# Editing an antibody against the ribonuclease P protein

An aspartate sits on a strand of the bacterial ribonuclease P protein component, with a pair of prolines in a nearby loop and a tyrosine on the final helix. This protein was the target for an antibody Fv, edited a few residues at a time. All structures and binding effects here were computed, and none were measured.

Target: MDNDLYLKISSSTKQTFNHANKLIQKNLRVLYMDNGLSHSRIAIQISKKAVKLAVTRNRIRRTIRESFRSILTELPPYDMLVLITSKISSEKHEISDILMQEWILSIKSLQQYQS

Starting Fv: VH: EVQLQQSGAELVKPGASVKLSCTASGFTLTDYWMHWVKQRPEQGLEWIGRITVATGKTKYDPKFQGKATITADTSSNTAYLQLSSLTSEDTAVYYCARGNSLQYWGQGTTLTVSS VL: DIVLTQSQKFMSTSVGDRVSVTCKASQNIQNNLAWYQQKPGQSPKALIYSTVTRQSGVPDRFTGSGSGTDFTLTISNVQSEDLAEYFCQQSFSAIYTFGGGTKLEIK

Co-folded model of the target and the binder:
């Protein structure tokens, strides 16, 4: 179910990720770690500093979640935290595409090691 | 309550094939990845491969490509390792294991290949 | 092919001591490193995954540390039941590999 796929972001959730593995892009980081479950889970943190408009943040979350669901069976069960927390020096209309490209590159890195 | 029960010891002749089994209880095999590991005193632990039970997709260490075939039967909740064209190098203990971090291990099956 | 090297094949220690088992990876594997204990006549038992996270039921005298290429399993206050062989394992690659093992002997 969709509720089983999503982590809630809290200070305790972030503490859990202190020893996580990292995939680092220019504007996006993916922290991931083995969760001991049968399936992966994801949380997405997008700061207002990074993406000013709430409608844009929600679209990015939705798009990343859809991509995540399409690859669930191709990855080991990880808890994943996507961090978009630094100011992005690009035009507003380009931000969503840039972040989606960086997410795709991150996932390709993980898939490359699993193939 | 999670248990992996492996089939009994095997004594086989060179050139034959053998099929080892690993029956799960306390969980549904289709929810997990299942792995097979070979152990010889001089070579330690060697990862043979895994199966993503839900999709049937397998991944093998190149050293076992053509030697090992991993399958699963979801109706009996059982994973299998078939080894073909047996030689003395295949004499070992074989383990099944569940999960990305190999958290649960079966008791092992001793295979002896002898003339 | 990611090679894990446990440079000490044998180690000897006494009850109450602190001992460290090392594992070196041939490339950066970040924190994708697990430790296993295998007592004589038994199957391997998971101790630590993700470099530092103890499996449920593992005593806290077992600690993992390191990152990247250099990893350590430390056993403090060694007990007689810690007589075992210890293996590291990486899951950074789709093809898992194990270290060669370190046999811990208790005097």
């Amino acid at each position: 179910m969709d509720n089983d796929l999503y982590l809630k972001i809290s200070s305790s959730t972030k503490q859990t990720f202190n020893h996580a593995n990292k995939l680092i892009q220019k504007n996006l980081r993916v922290l991931y770690m083995d969760n001991g479950l049968s399936h992966s889970r994801i949380a997405i943190q997008i700061s207002k500093k990074a993406v000013k408009l709430a409608v844009t943040r929600n679209r990015i979350r939705r798009t990343i979640r859809e991509s995540f669901r399409s690859i669930l069976t191709e990855l080991p069960p990880y808890d994943m935290l996507v961090l978009i927390t630094s100011k992005i020096s690009s035009e507003k209309h380009e931000i969503s595409d840039i972040l989606m490209q960086e997410w795709i590159l991150s996932i390709k890195s993980l898939q490359q090691y699993q193939s | 309550e999670v248990q992996l029960q492996q089939s009994g010891a095997e004594l086989v002749k060179p050139g034959a094939s053998v099929k080892l089994s690993c029956t799960a209880s306390g969980f549904t095999l289709t929810d997990y990845w299942m792995h097979w590991v070979k152990q010889r005193p001089e070579q330690g632990l060697e990862w043979i491969g895994r199966i993503t039970v839900a999709t049937g997709k397998t991944k093998y260490d190149p050293k076992f490509q053509g030697k090992a075939t991993i399958t699963a039967d979801t109706s009996s909740n059982t994973a299998y390792l078939q080894l073909s064209s047996l030689t003395s190098e295949d004499t070992a203990v074989y383990y099944c294991a569940r999960g990305n971090s190999l958290q649960y291990w079966g008791q092992g099956t001793t295979l002896t290949v002898s003339s | 092919d990611i090679v894990l090297t446990q440079s000490q094949k044998f180690m000897s220690t006494s009850v109450g001591d602190r001992v460290s088992v090392t594992c070196k990876a041939s490339q950066n594997i970040q924190n994708n490193l697990a430790w296993y204990q295998q007592k004589p006549g038994q199957s391997p038992k998971a101790l630590i995954y993700s470099t530092v996270t103890r499996q449920s039921g593992v005593p806290d005298r077992f600690t993992g540390s390191g990152s990247g290429t250099d990893f350590t399993l430390t056993i403090s206050n060694v007990q007689s039941e810690d007589l075992a062989e210890y293996f590291c394992q990486q899951s950074f690659s789709a093809i898992y590999t194990f270290g060669g093992g370190t046999k811990l002997e208790i005097k």

Numbering runs sequentially along each chain. Each mutant was compared with the parent sequence, meaning the best design up to that point.

## Heavy-chain S101R + light-chain S93L

Both serines lay in CDR3 loops, with no assignable contacts because the starting Fv had no reliable pose. Predicted affinity improved greatly, and this mutant became the parent sequence.

Heavy-chain R101 packed against target D34 and G36, and light-chain L93 against target Y113. A cation beside an acid and a leucine beside a ring are both sensible pairings, though their contributions could not be separated.

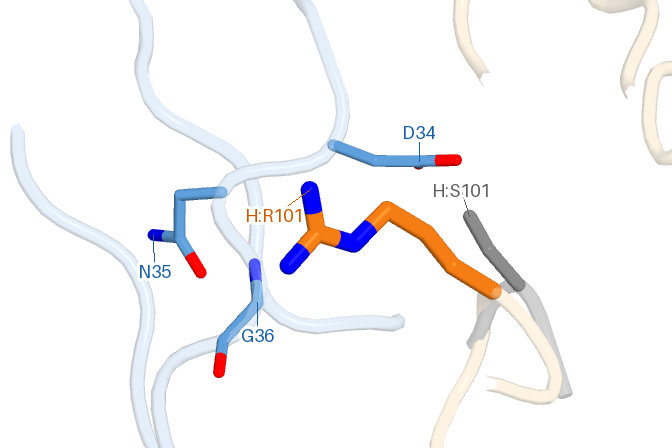
Heavy-chain S101R near target D34, N35 and G36, with the old side chain gray, the new one orange and the target blue. The close-ups each come from a single predicted structure, whose polar contacts are dashed; the text follows the consensus of the predictions, so the two can differ.

## Heavy-chain D31H + light-chain F92L

Heavy-chain D31, in CDR-H1, grazed target S38. Light-chain F92, in CDR-L3, packed on target Y113 and hydrogen-bonded to Q114 through its backbone. The models suggested that this mutant would bind far less avidly.

No dependable pose remained, leaving no contacts to explain the drop.

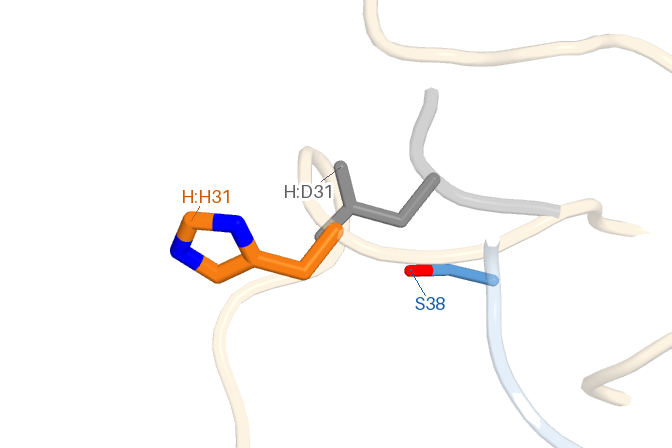
Heavy-chain D31H beside target S38.

## Heavy-chain W33Y + light-chain F92L

The same light-chain edit was paired with a change to CDR-H1's W33, which lay against target L75 and P76. With these edits introduced, predicted affinity fell.

Heavy-chain Y33 touched target P77 instead. Light-chain L92 kept Y113 but lacked the backbone bond to Q114. Either change could have mattered.

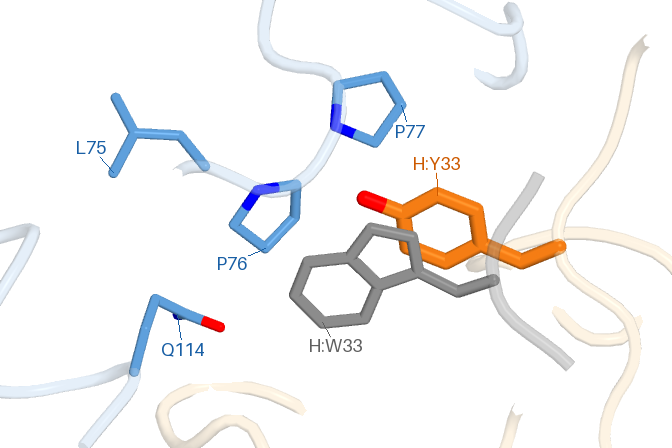
Heavy-chain W33Y with target L75, P76, P77 and Q114.

## Light-chain F92L + Y96R

Here the edit at F92, the neighbor of target Y113, accompanied one at CDR-L3's Y96, which had no steady target contact. The upshot was better predicted binding, and a new parent sequence.

Light-chain L92 packed on Y113, while R96 made no lasting contact either. Elsewhere, heavy-chain R101 gained a salt bridge to target D34, R50 bonded to target Q114, and D31 packed on target S38, although N100 let go of target P77. Since F92L had also appeared in losing mutants, Y96R may have helped indirectly.

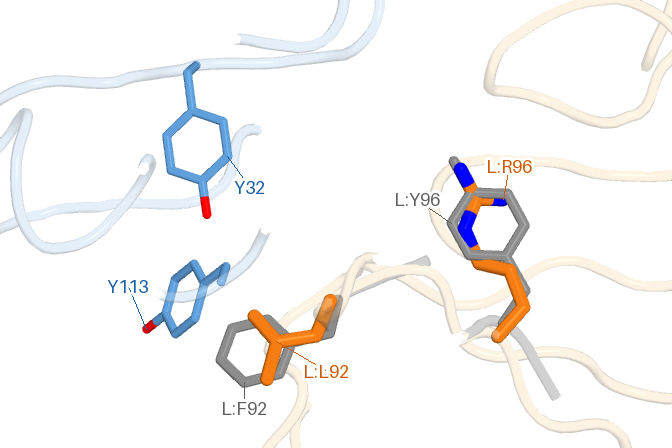
Light-chain F92L + Y96R with target Y32 and Y113.

## Heavy-chain R50Q + N100D + light-chain L92F

Heavy-chain R50, in CDR-H2, hydrogen-bonded to target Q114. Heavy-chain N100, in CDR-H3, bonded to target D34 and packed on P76, while light-chain L92 touched target Y113. Computed affinity declined sharply.

The pose became uncertain. An aspartate facing target D34 could be repelled, and glutamine has less reach than arginine, but neither explanation was isolated.

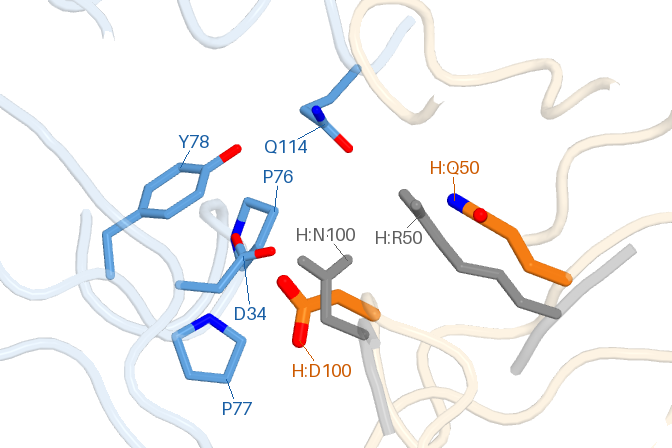
Heavy-chain N100D + R50Q with target D34, P76, P77, Y78 and Q114.

## Heavy-chain D31I + light-chain V52T + T53I

Heavy-chain D31 packed on target S38. In CDR-L2, V52 packed on target H19 and T53 had no steady partner. This mutant was expected to bind much less avidly.

Heavy-chain I31 still met S38, but light-chain T52 lost H19 and I53 only brushed target M33. Making the H19 contact more polar may have hurt, as may removing the heavy-chain acid.

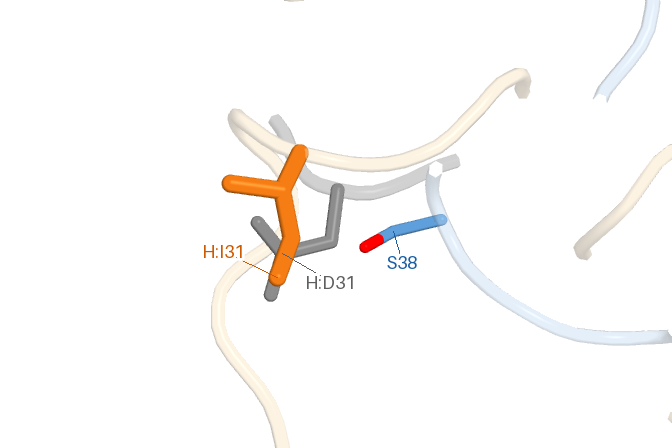
Heavy-chain D31I beside target S38.

## Light-chain L93E + A94P

In CDR-L3, L93 packed on target Y113, while A94 made a backbone-to-backbone hydrogen bond with Y113 and touched target Q114. With both replaced, predicted affinity fell steeply.

No convincing pose emerged. Proline cannot donate a backbone hydrogen bond, and glutamate puts charge where leucine covered a ring, so both were plausible liabilities.

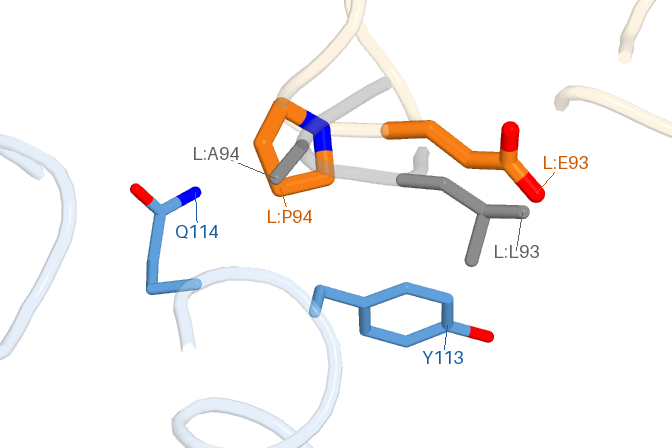
Light-chain A94P + L93E with target Y113 and Q114.

## Heavy-chain D31N + N100G

D31 rested on target S38, and N100 bridged target D34 and P76. The prediction came down to much weaker binding.

Heavy-chain N31 bonded to S38 through its backbone, but G100 merely skimmed target P77. Light-chain S91 picked up a bond to D34, while the heavy chain lost R101's salt bridge and R50's bond to target Q114. Removing the asparagine side chain may have loosened CDR-H3.

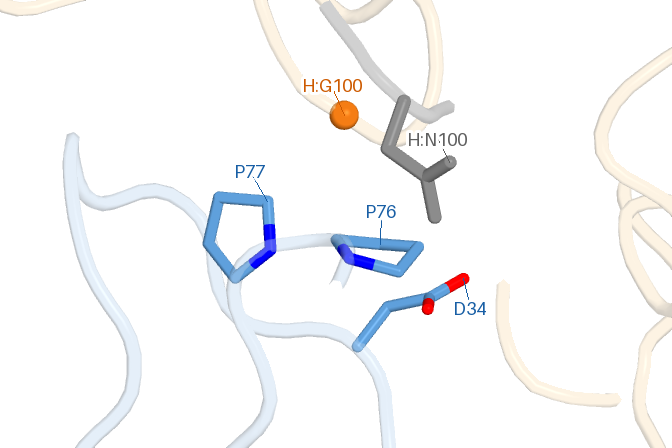
Heavy-chain N100G with target D34, P76 and P77.

## Heavy-chain N100L + light-chain Y49H

Heavy-chain N100 hydrogen-bonded to target D34, which the light-chain framework residue Y49 only grazed. Predicted affinity declined from that of the parent sequence.

Light-chain H49 stayed marginal. Heavy-chain L100 packed broadly on target D34, P76, P77 and Y78, and contacts around target Q114 and S115 rearranged. The extra packing apparently did not repay the lost hydrogen bonding.

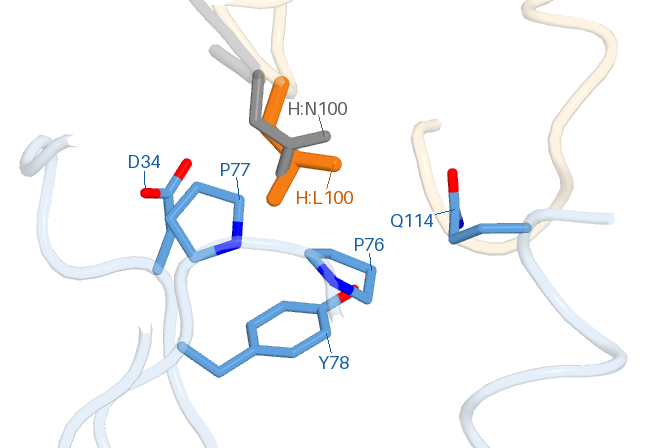
Heavy-chain N100L with target D34, P76, P77, Y78 and Q114.

## Heavy-chain W33Y + light-chain N31L + T51A

Heavy-chain W33 covered target L75 and P76. CDR-L1's N31 bonded to the backbone of target H19 and, through its own backbone, to N21. CDR-L2's T51 had no steady contact. The models indicated more avid binding, and this mutant became the parent sequence.

Light-chain L31 packed on H19 and A20 and kept the N21 bond, while A51 remained without a partner. Heavy-chain Y33 held P76, and N100 regained target P77. Leucine's nonpolar contact was an appealing explanation, especially as W33Y had appeared in a losing mutant, but it was never tested alone.

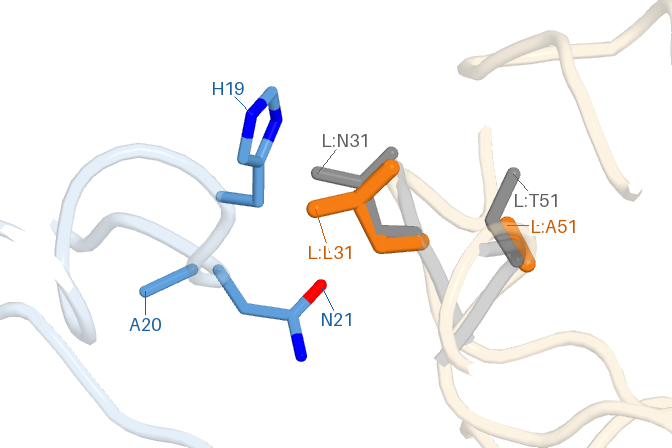
Light-chain N31L + T51A with target H19, A20 and N21.

## Heavy-chain K59T + light-chain I29S

CDR-H2's K59 hydrogen-bonded to the backbone of target S115, and CDR-L1's I29 lightly touched target N21. With these edits, computed affinity dropped a long way.

The pose was no longer trustworthy. Threonine was probably too short to replace lysine, and serine may have weakened CDR-L1's internal packing.

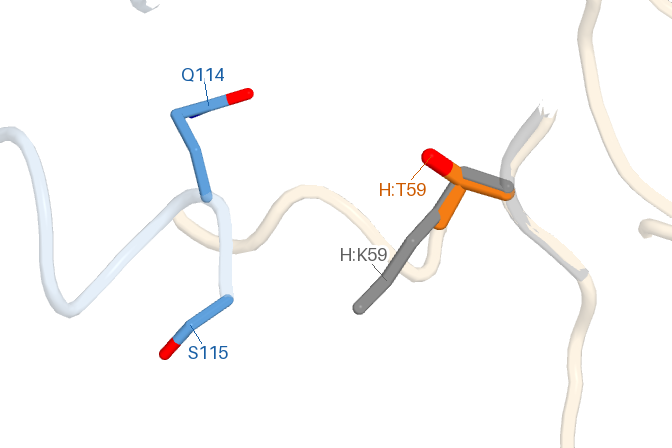
Heavy-chain K59T, laid onto the parent sequence's pose, with target Q114 and S115.

## Heavy-chain Y33I + R101S

Y33 packed on target P76. R101 packed on target D34, formed a salt bridge with it and bonded to its backbone. The bottom line was weaker predicted binding.

Heavy-chain I33 kept P76, and S101 still hydrogen-bonded to D34. A neutral hydroxyl cannot form a salt bridge, which may explain the decline, though the lost ring could also have contributed.

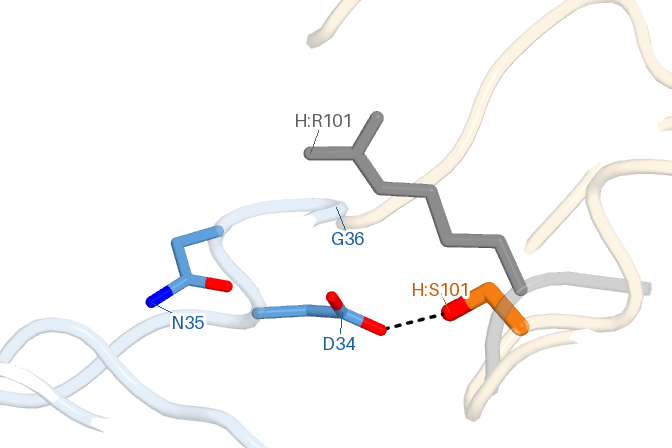
Heavy-chain R101S with target D34, N35 and G36.

## Heavy-chain R101L + light-chain L92Y

Heavy-chain R101 was paired with target D34, and light-chain L92 with target Y113. Modelled affinity declined severely.

Light-chain Y92 added hydrogen bonds to Y113 and target Q114, but heavy-chain L101 offered D34 only packing, and R50's bond shifted to the Q114 backbone. Covering a carboxylate with hydrocarbon likely cost more than the new bonds returned.

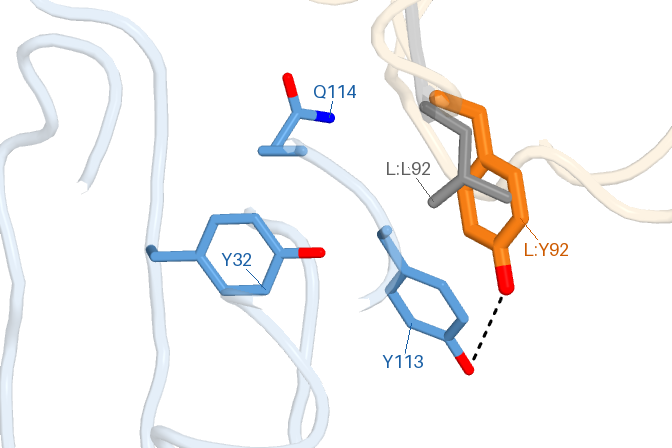
Light-chain L92Y with target Y32, Y113 and Q114.

## Heavy-chain N100K + light-chain Q30K

Heavy-chain N100 bonded to target D34 and packed on P76 and P77. CDR-L1's Q30 packed on target N21 and bonded to the K22 backbone. This mutant was predicted to bind far less avidly.

It had no settled pose. Heavy-chain K100 may have been too long despite complementing D34's charge, and light-chain K30 may have been repelled by target K22.

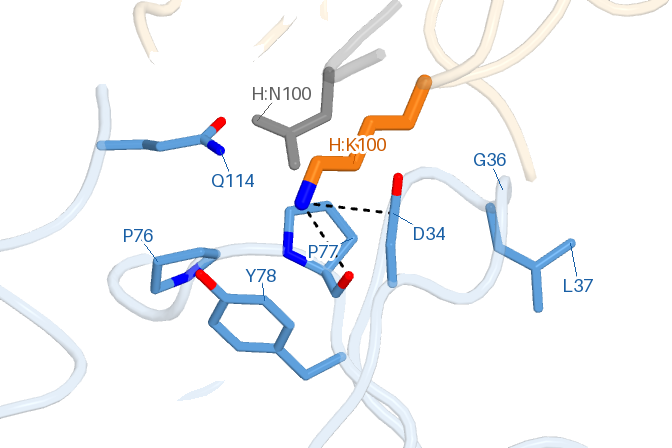
Heavy-chain N100K with target D34, G36, L37, P76, P77, Y78 and Q114.

## Heavy-chain N100I + light-chain Q30T + N32R

Heavy-chain N100 engaged target D34 and the prolines. In CDR-L1, Q30 contacted target N21 and K22, and N32 hydrogen-bonded to N21. With all three amides replaced, predicted affinity plunged.

The pose was again unreliable. Several hydrogen bonds were probably disturbed together, so no single edit could be blamed.

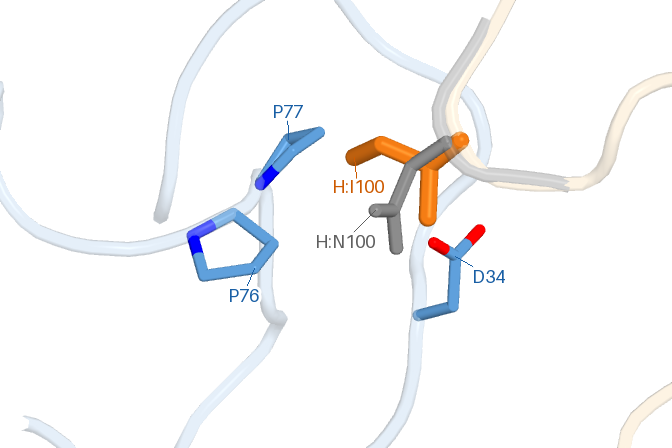
Heavy-chain N100I, laid onto the parent sequence's pose, with target D34, P76 and P77.

## The best design

The best design carried heavy-chain W33Y + S101R and light-chain N31L + T51A + F92L + S93L + Y96R. Its predicted binding was far better than the starting Fv's, with a confidently modelled interface.

Final Fv: VH: EVQLQQSGAELVKPGASVKLSCTASGFTLTDYYMHWVKQRPEQGLEWIGRITVATGKTKYDPKFQGKATITADTSSNTAYLQLSSLTSEDTAVYYCARGNRLQYWGQGTTLTVSS VL: DIVLTQSQKFMSTSVGDRVSVTCKASQNIQLNLAWYQQKPGQSPKALIYSAVTRQSGVPDRFTGSGSGTDFTLTISNVQSEDLAEYFCQQSLLAIRTFGGGTKLEIK

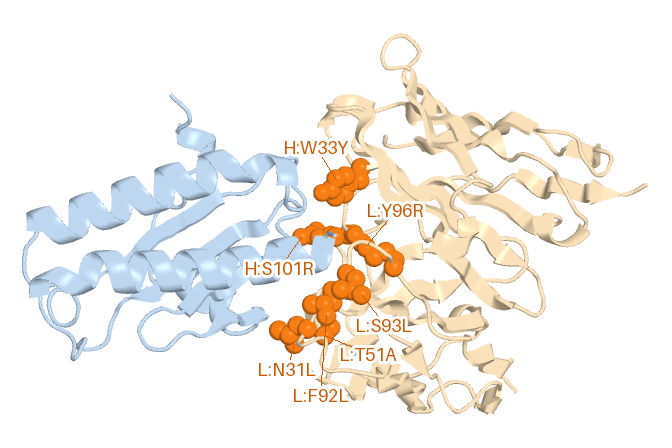
The final complex, with the target pale blue, the binder pale orange and the side chains that differ from the start as orange spheres.

## What this target wants

Because edits always came in groups, these preferences remain inferences. At target D34, the predictions favored heavy-chain R101 for charge and N100 as a compact hydrogen-bonding partner that also packed on the prolines, alongside Y33 on P76.

At the target's C-terminal end, they favored light-chain leucines at 92 and 93 against Y113, an available backbone at light-chain A94, and long heavy-chain R50 and K59 side chains reaching Q114 and S115. Along target H19 to K22, they favored nonpolar light-chain L31 and V52 beside the amides Q30 and N32.

The predictions argued against hydrocarbon or acid facing target D34, and against charge or proline at light-chain 93 and 94. Every mutant that replaced heavy-chain N100 or D31 fared worse, even when it gained contacts.